A glutamine on a helix near the C terminus stood out in the site on RelE, an addiction module toxin from Gammaproteobacteria: the starting nanobody met it with backbone hydrogen bonds from three residues. Binding was never measured, and every structure and effect described here came from structure prediction.

Target sequence: MSHAIEFIETPTFTRQIQAIATDDELKELQRTLIAQPDKGDLIQGTGGLRKIRMALGNQGKSGGARVIYFLATAERIYLILAYPKSVKDSLTPAEKAALKTLTHQLKGEVSK

Starting nanobody: QVQLVESGGGLVQAGASLRLSCAASGSLSGLLILGMGWYRQAPGKQRELVAAIASFTDKTNYADSVKGRFTISRDRAKNMVYLQMNSLKPEDTAVYYCNFRYFEGITLKNSWGQGTQVTVSS

Folding the sequences together gives this model.
């Protein structure tokens, strides 16, 4: 049974998503994650971050955006980064390590 | 780009207190700030972490040598980070650097200040 999920955007995600996607495209991503929160692939070395592709209206499947998110609880998802896939294919080891410290912080903020 | 300016250093006697300040300027909106901290470097030694504060939780972490004497804090509205340094010892003599660690877009960045000298005489 699906239930309400709180989506928490980082300030960076908010700016990024406004530059690349419409409100309807973001809502469709949210709908997808509500139906299956663990749909995105785990990113090794980040302490549990996931990546999922987001379709953009004027882009083909391979030209969409990548969204990095953290499924913190069954009811809470942090939306961390959003960028066109063409901008960055993969995170560097240093970036993964830095994001791991972020996921550790977010685990500490989760009240449940 | 984030610019950091430290202040509050000086020459003091052992047992005295100092408060270091770090002012962050530049466009901070839209940055994913992971953490802020103070590092120090004494002559002939490597730069070492003194204190850090996590951006989302305010959880602090201290070097063993300063626990109980130093306190890191910050002012979110003013983008300021502070280091209250009590019961100073000659071994605390070093240049103290402020550091912000953040993503700008999808690029991991570290910003450092120019440093402020702290000298503790016996």
């Amino acid at each position: 049974m699906s239930h309400a999920i709180e989506f928490i955007e980082t300030p960076t995600f908010t700016r990024q998503i406004q530059a690349i996607a419409t409100d309807d495209e973001l809502k469709e991503l949210q709908r997808t994650l509500i139906a299956q929160p663990d749909k995105g692939d785990l990113i090794q070395g980040t302490g549990g971050l996931r990546k999922i592709r987001m379709a953009l209206g004027n882009q083909g499947k391979s030209g969409g955006a990548r969204v990095i998110y953290f499924l913190a609880t069954a009811e809470r998802i942090y939306l961390i980064l959003a960028y066109p896939k063409s901008v960055k294919d993969s995170l560097t080891p240093a970036e993964k390590a830095a994001l791991k410290t972020l996921t550790h912080q977010l685990k500490g903020e989760v009240s449940k | 780009q984030v610019q950091l300016v430290e202040s509050g250093g000086g020459l003091v006697q052992a047992g005295a207190s100092l408060r270091l300040s770090c002012a962050a300027s530049g466009s901070l909106s839209g940055l994913l700030i992971l953490g802020m901290g103070w590092y120090r470097q004494a002559p002939g030694k490597q730069r070492e972490l003194v204190a850090a504060i996590a951006s989302f939780t305010d959880k602090t972490n201290y070097a063993d040598s300063v626990k109980g004497r130093f306190t890191i804090s910050r002012d979110r509205a003013k983008n300021m980070v502070y280091l209250q340094m009590n019961s100073l010892k000659p071994e605390d003599t070093a240049v103290y650097y402020c550091n912000f660690r953040y993503f700008e877009g999808i690029t991991l960045k570290n910003s450092w200040g120019q440093g402020t000298q702290v000298t503790v005489s016996s």

Numbering ran sequentially along each chain, with no antibody scheme. The glutamine was target Q105, held by binder L34, S55 and F56. Binder CDR1 also reached target T10 and T12, while CDR3 lay against target Y83, K88, E95, A98 and L99. Each step was compared with the baseline, the best design up to that point.

Step 1 made L32V and T107I in the binder, and predicted affinity was lower. Binder L32 had rested against target T10 with a backbone hydrogen bond to T12, whereas binder T107 had no stable partner. The variant could not be placed reliably, so it was only a guess that valine lacked the reach.

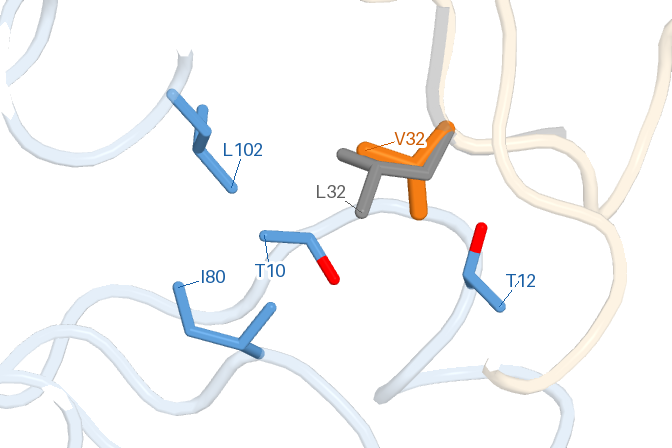
L32V overlaid on the earlier pose near target T10, T12 and L102, with the old side chain gray, the new one orange and target residues blue. Here and below, any dashes link polar atoms that lie close in one sampled model; a bond that most other predictions lack is treated as absent in the text.

Step 2 combined G30Q, L32Y and T107L, which were expected to reduce affinity. Binder G30 and L32 had both hydrogen bonded through the backbone to target T12. Larger side chains may have crowded that loop, but no dependable complex emerged to show it.

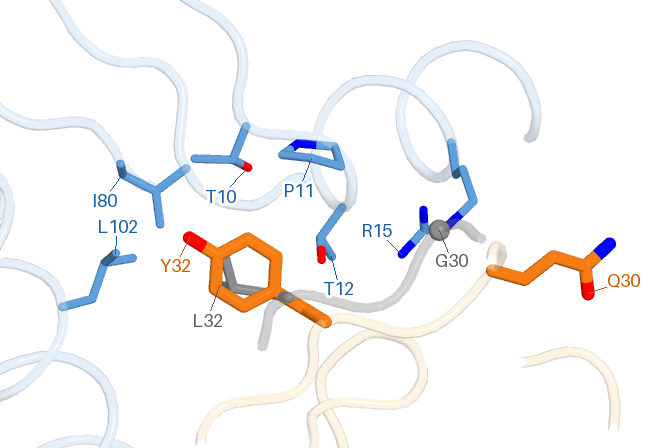
L32Y and G30Q beside target T10, T12 and R15.

With L34I and S55G in step 3, predicted affinity was much higher, and both entered the baseline. Binder I34 kept the backbone bond to target Q105 and the contact with L102, while trading A98 for T101. Binder G55 lost serine's backbone bond and only grazed target Q105, and binder L32 gained contact with target L102. A better hydrophobic fit around that leucine was plausible, though neither mutation was tested alone.

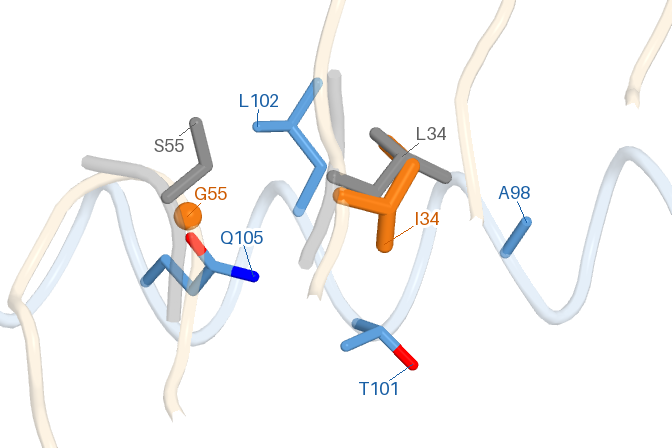
L34I and S55G along target A98, T101, L102 and Q105.

Step 4 introduced L31W, L32V and I34P, for a much lower predicted affinity. Binder L31 had been peripheral, but L32 and I34 both touched target L102. Proline removes a backbone NH and restricts the loop, which might have upset the bond to target Q105; the new pose was too uncertain to tell.

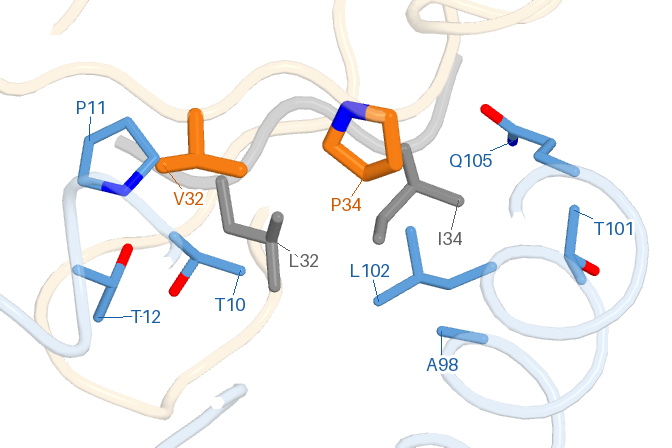
L32V and I34P overlaid on the earlier pose near target T10, L102 and Q105.

In step 5, G30A, I34V and F103L were expected to reduce affinity sharply. Binder G30 had bonded to target T12, binder I34 had covered target T101 and L102, and binder F103 had met target E95 and L99. Trimming two nonpolar side chains perhaps loosened the packing, but the new contacts could not be trusted.

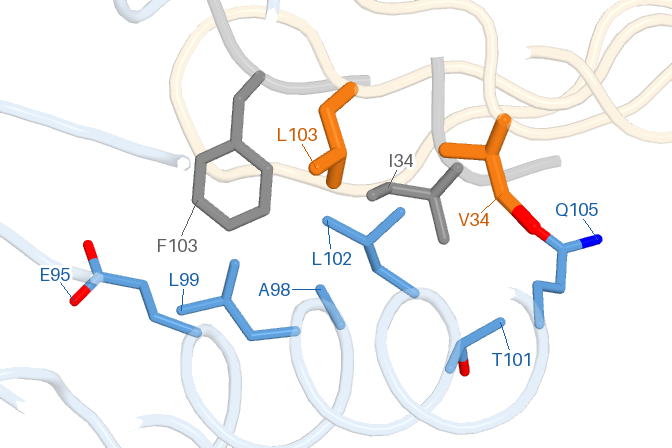
I34V and F103L by target E95, L99, T101 and L102.

Step 6 brought T57N and I106V, which were expected to enhance affinity and were kept. Binder N57 stayed against target Q105 and E109 and added a hydrogen bond to the Q105 backbone. Binder V106 still touched target Y83 and K88 and gained a backbone bond to K88, while binder L108 gained one to target E95. Extra hydrogen bonding with the packing preserved probably accounted for the gain.

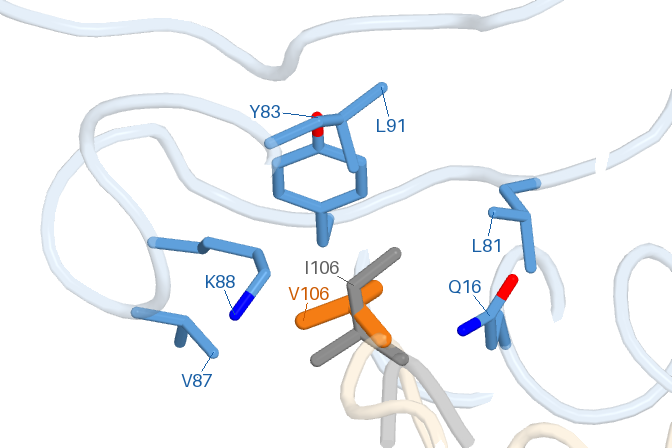
I106V among target Y83, V87, K88 and L91.

L31F, A54L and G105A left predicted affinity about level in step 7, and the baseline stayed. Binder F31 retained the backbone bond to target T12, binder L54 still leaned on target Q105, and binder A105 only brushed target Q16 and L81. The added bulk found no new partners, and binder N57 lost its hydrogen bond.

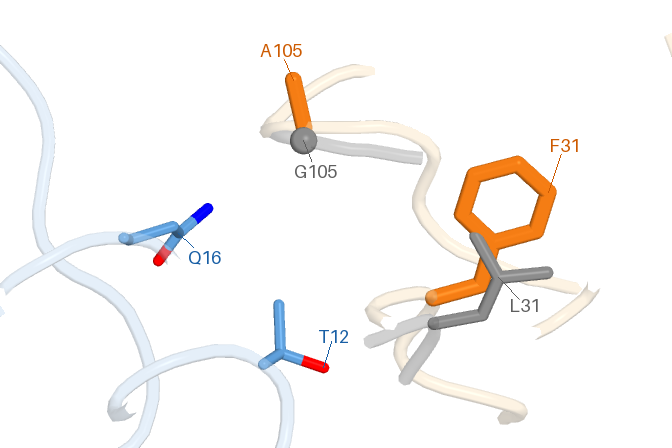
G105A and L31F near target T12 and Q16.

Step 8 paired S29D with F103K, and predicted affinity was far lower. Binder S29 had made a backbone bond to target R15, and the ring of binder F103 had lain across target E95, A98 and L99. No reliable pose resulted. Lysine's charge may have been a poor match for that largely nonpolar patch, despite the nearby glutamate.

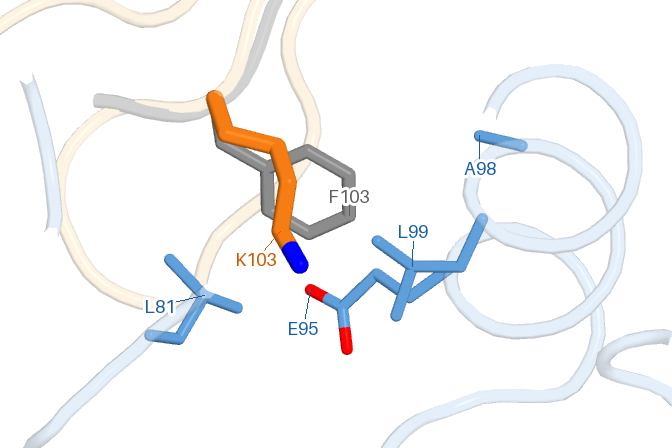
F103K overlaid on the earlier pose near target L81, E95, A98 and L99.

After L31F and L108I in step 9, predicted affinity was essentially unchanged, and neither was kept. Binder F31 preserved the bond to target T12, and binder I108 reproduced leucine's contacts with target A94, E95 and A98. Binder R101 picked up target A98 while binder V106 lost its bond to target K88, possibly an even trade.

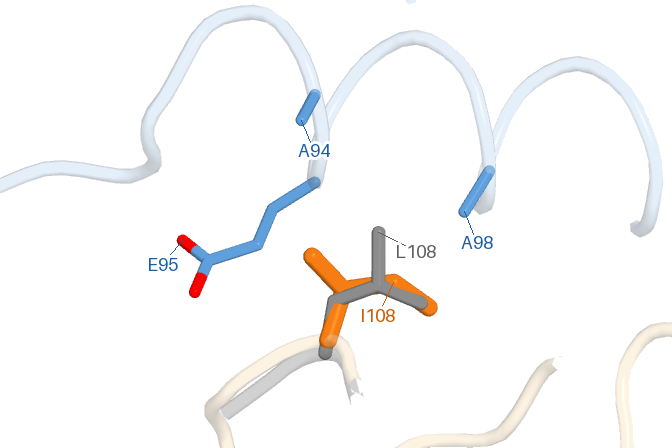
L108I against target A94, E95 and A98.

Step 10 made G30Y, F103R and V106W, a set expected to reduce affinity greatly. It put large rings where binder glycine had met target T12 and binder valine had met target Y83 and K88, and again put a charge near target L99. Crowding or charge burial could have been responsible, but the binder's placement was unresolved.

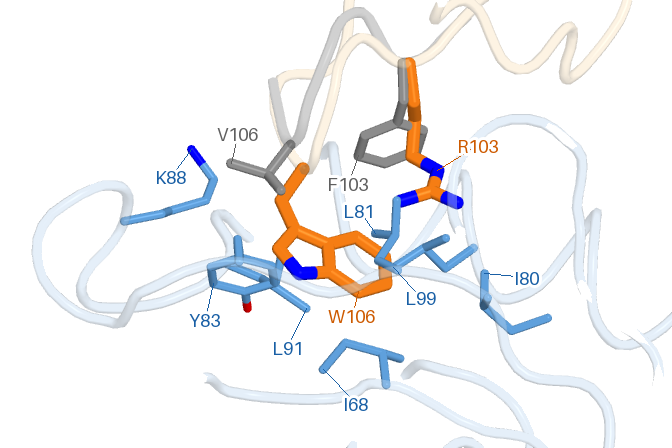
V106W and F103R overlaid on the earlier pose near target Y83, K88 and L99.

In step 11, L31F and F56L made little difference to predicted affinity, so the baseline held. Binder L56 matched phenylalanine's contacts with target L102, Q105 and L106, backbone bond included, and binder F31 still bonded to target T12. An aromatic ring appeared unnecessary at binder position 56.

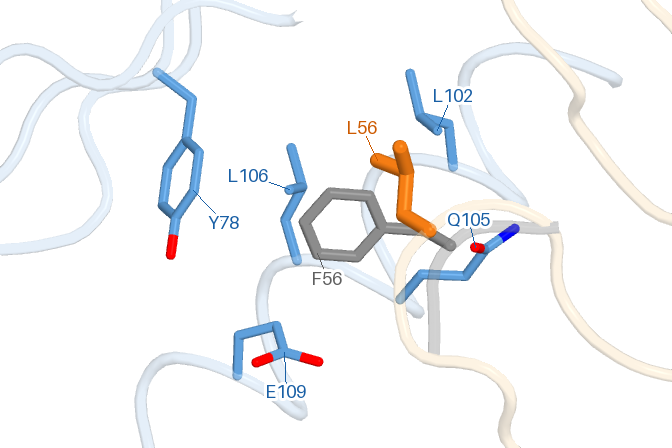
F56L beside target L102, Q105 and L106.

L32H, T107H and L108R gave a much lower predicted affinity in step 12. Binder T107 had made only glancing contact, but binder L32 had sat against target T10 and L102, and binder L108 against target A94, E95 and A98. Polar replacements likely suited those surfaces poorly, although there was no credible pose to inspect.

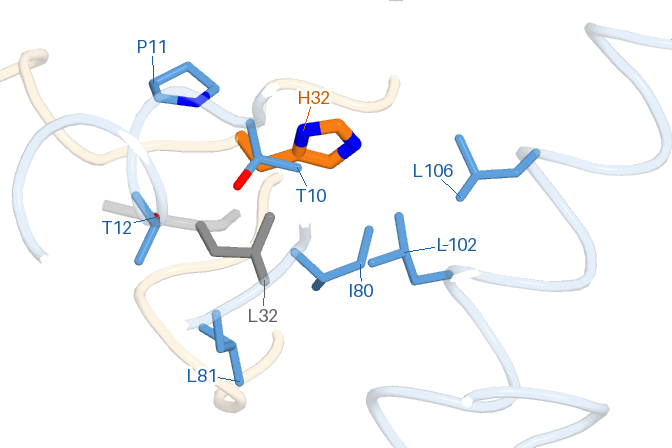
L32H among target T10, T12, L81 and L102.

Step 13 tried F56R and V106I, and predicted affinity was lower. The binder adopted a different pose: its R56 touched target I8 instead of L102, Q105 and L106, and its I106 moved to target T10, T12 and I80. Isoleucine had fitted the original pose in earlier designs, so arginine was the likelier cause of the shift.

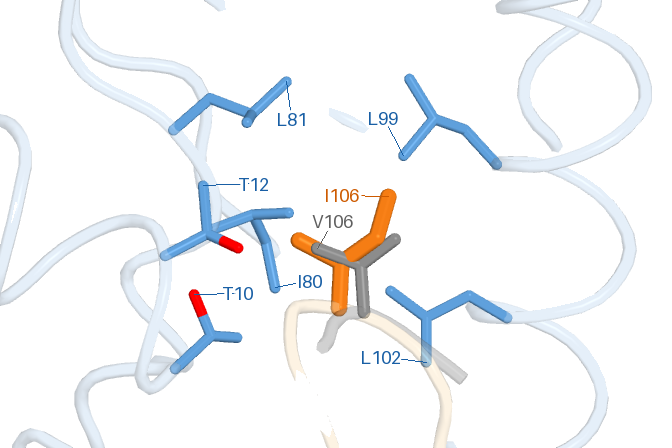
V106I near target T10, T12 and I80, with the old binder overlaid on the new pose.

In step 14, A54P, G55F and F56Y were expected to reduce affinity. Binder P54 and Y56 preserved the old contacts around target Q105, and binder F55 even made a backbone bond to it. The contacts did not explain the decline.

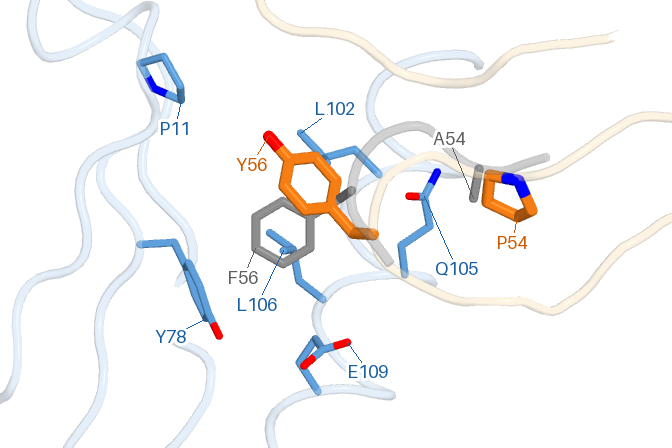
F56Y and A54P near target L102, Q105 and L106.

Step 15 introduced L28I, S29D and G30S; predicted affinity was higher, and all three were carried forward. Binder position 28 still had no lasting contact, and binder D29 gave up the backbone bond to target R15. Binder S30 kept the bond to target T12 while newly touching and hydrogen bonding to R15, a plausible use for a small hydroxyl side chain. The tolerance of S29D here also pointed to F103K as the problem in step 8.

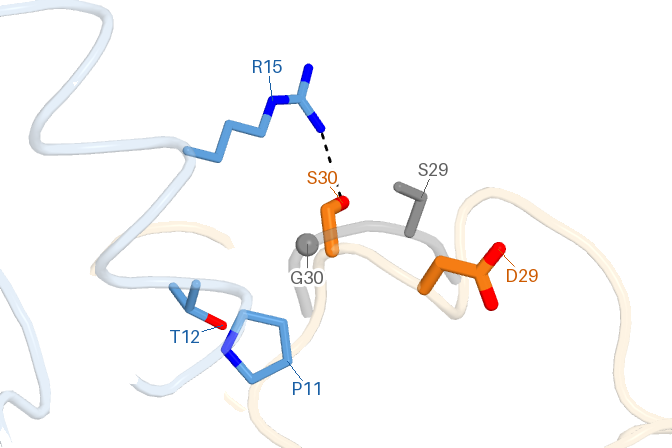
G30S and S29D beside target P11, T12 and R15.

L31V, F56L and G105L, in step 16, were expected to enhance affinity and joined the baseline. Where glycine had hardly reached the target, binder L105 packed against target Y83 and V87 and made a backbone bond to Q16. Binder L56 kept target L102, Q105 and L106 but lost Y78 and E109. Binder S30 lost its contacts as binder V31 and D29 took up backbone bonds to target T12 and R15, respectively. Binder L32 and I34 also added packing. Since F56L had looked neutral in step 11, the new CDR3 packing or the CDR1 adjustment seemed the likelier source of the gain.

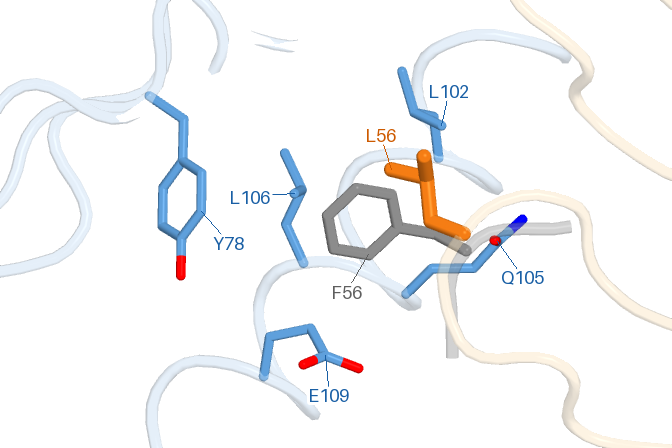
F56L with target Y78, L102, Q105, L106 and E109.

Step 17 made L56G and T107G, and predicted affinity was far lower. Binder G56 retained the backbone bond to target Q105 but lost the packing against L102, Q105 and L106, while binder position 107 remained marginal. Binder D29 lost its bond to target R15, and binder I34 gained target T101. Uncovering the two target leucines was the probable cost, though two glycines may also have loosened the loops.

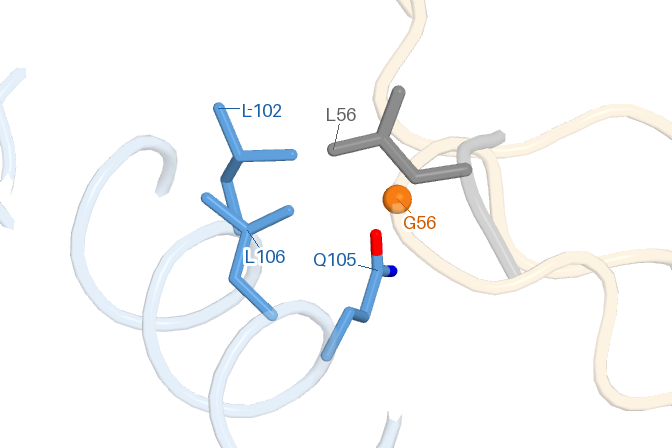
L56G opposite target L102, Q105 and L106.

The best design was the baseline from step 16, carrying L28I, S29D, G30S, L31V, L34I, S55G, F56L, T57N, G105L and I106V. Its predicted affinity was much higher than at the start, and its interface was modelled with confidence.

Final nanobody: QVQLVESGGGLVQAGASLRLSCAASGSIDSVLIIGMGWYRQAPGKQRELVAAIAGLNDKTNYADSVKGRFTISRDRAKNMVYLQMNSLKPEDTAVYYCNFRYFELVTLKNSWGQGTQVTVSS

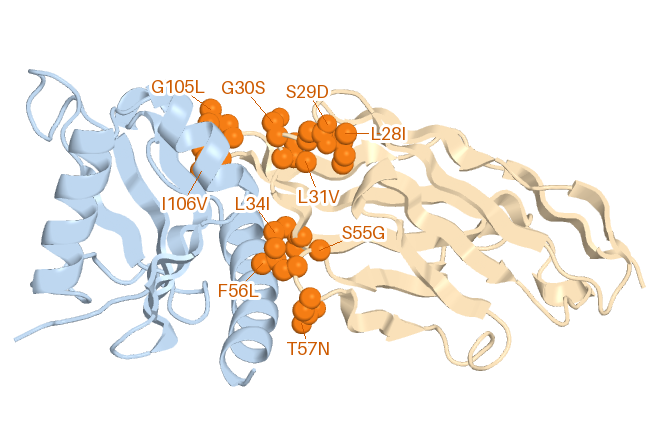
The whole final complex, with the target pale blue, the binder pale orange and side chains that differ from the start as orange spheres.

The predictions favored a binder that covered the target's nonpolar helix face: binder L32 and I34 against target L102, leucine or phenylalanine at binder position 56 against target L102 and L106, binder F103 over target A98 and L99, and leucine or isoleucine at binder position 108 by target A94. Aliphatic binder L105 and V106 extended that cover to target Y83. Backbone hydrogen bonds to target T12, R15, Q16, E95 and especially Q105 accompanied the packing, with small residues at binder positions 30 and 55 and a polar one at 57. Designs fared worse when they put charged or strongly polar side chains at binder positions 32, 56, 103 or 108, stripped the side chain from 56, placed proline at 34 or 54, or added much bulk at 30 or 106. Because mutations always came in groups, each single-position preference remained an inference.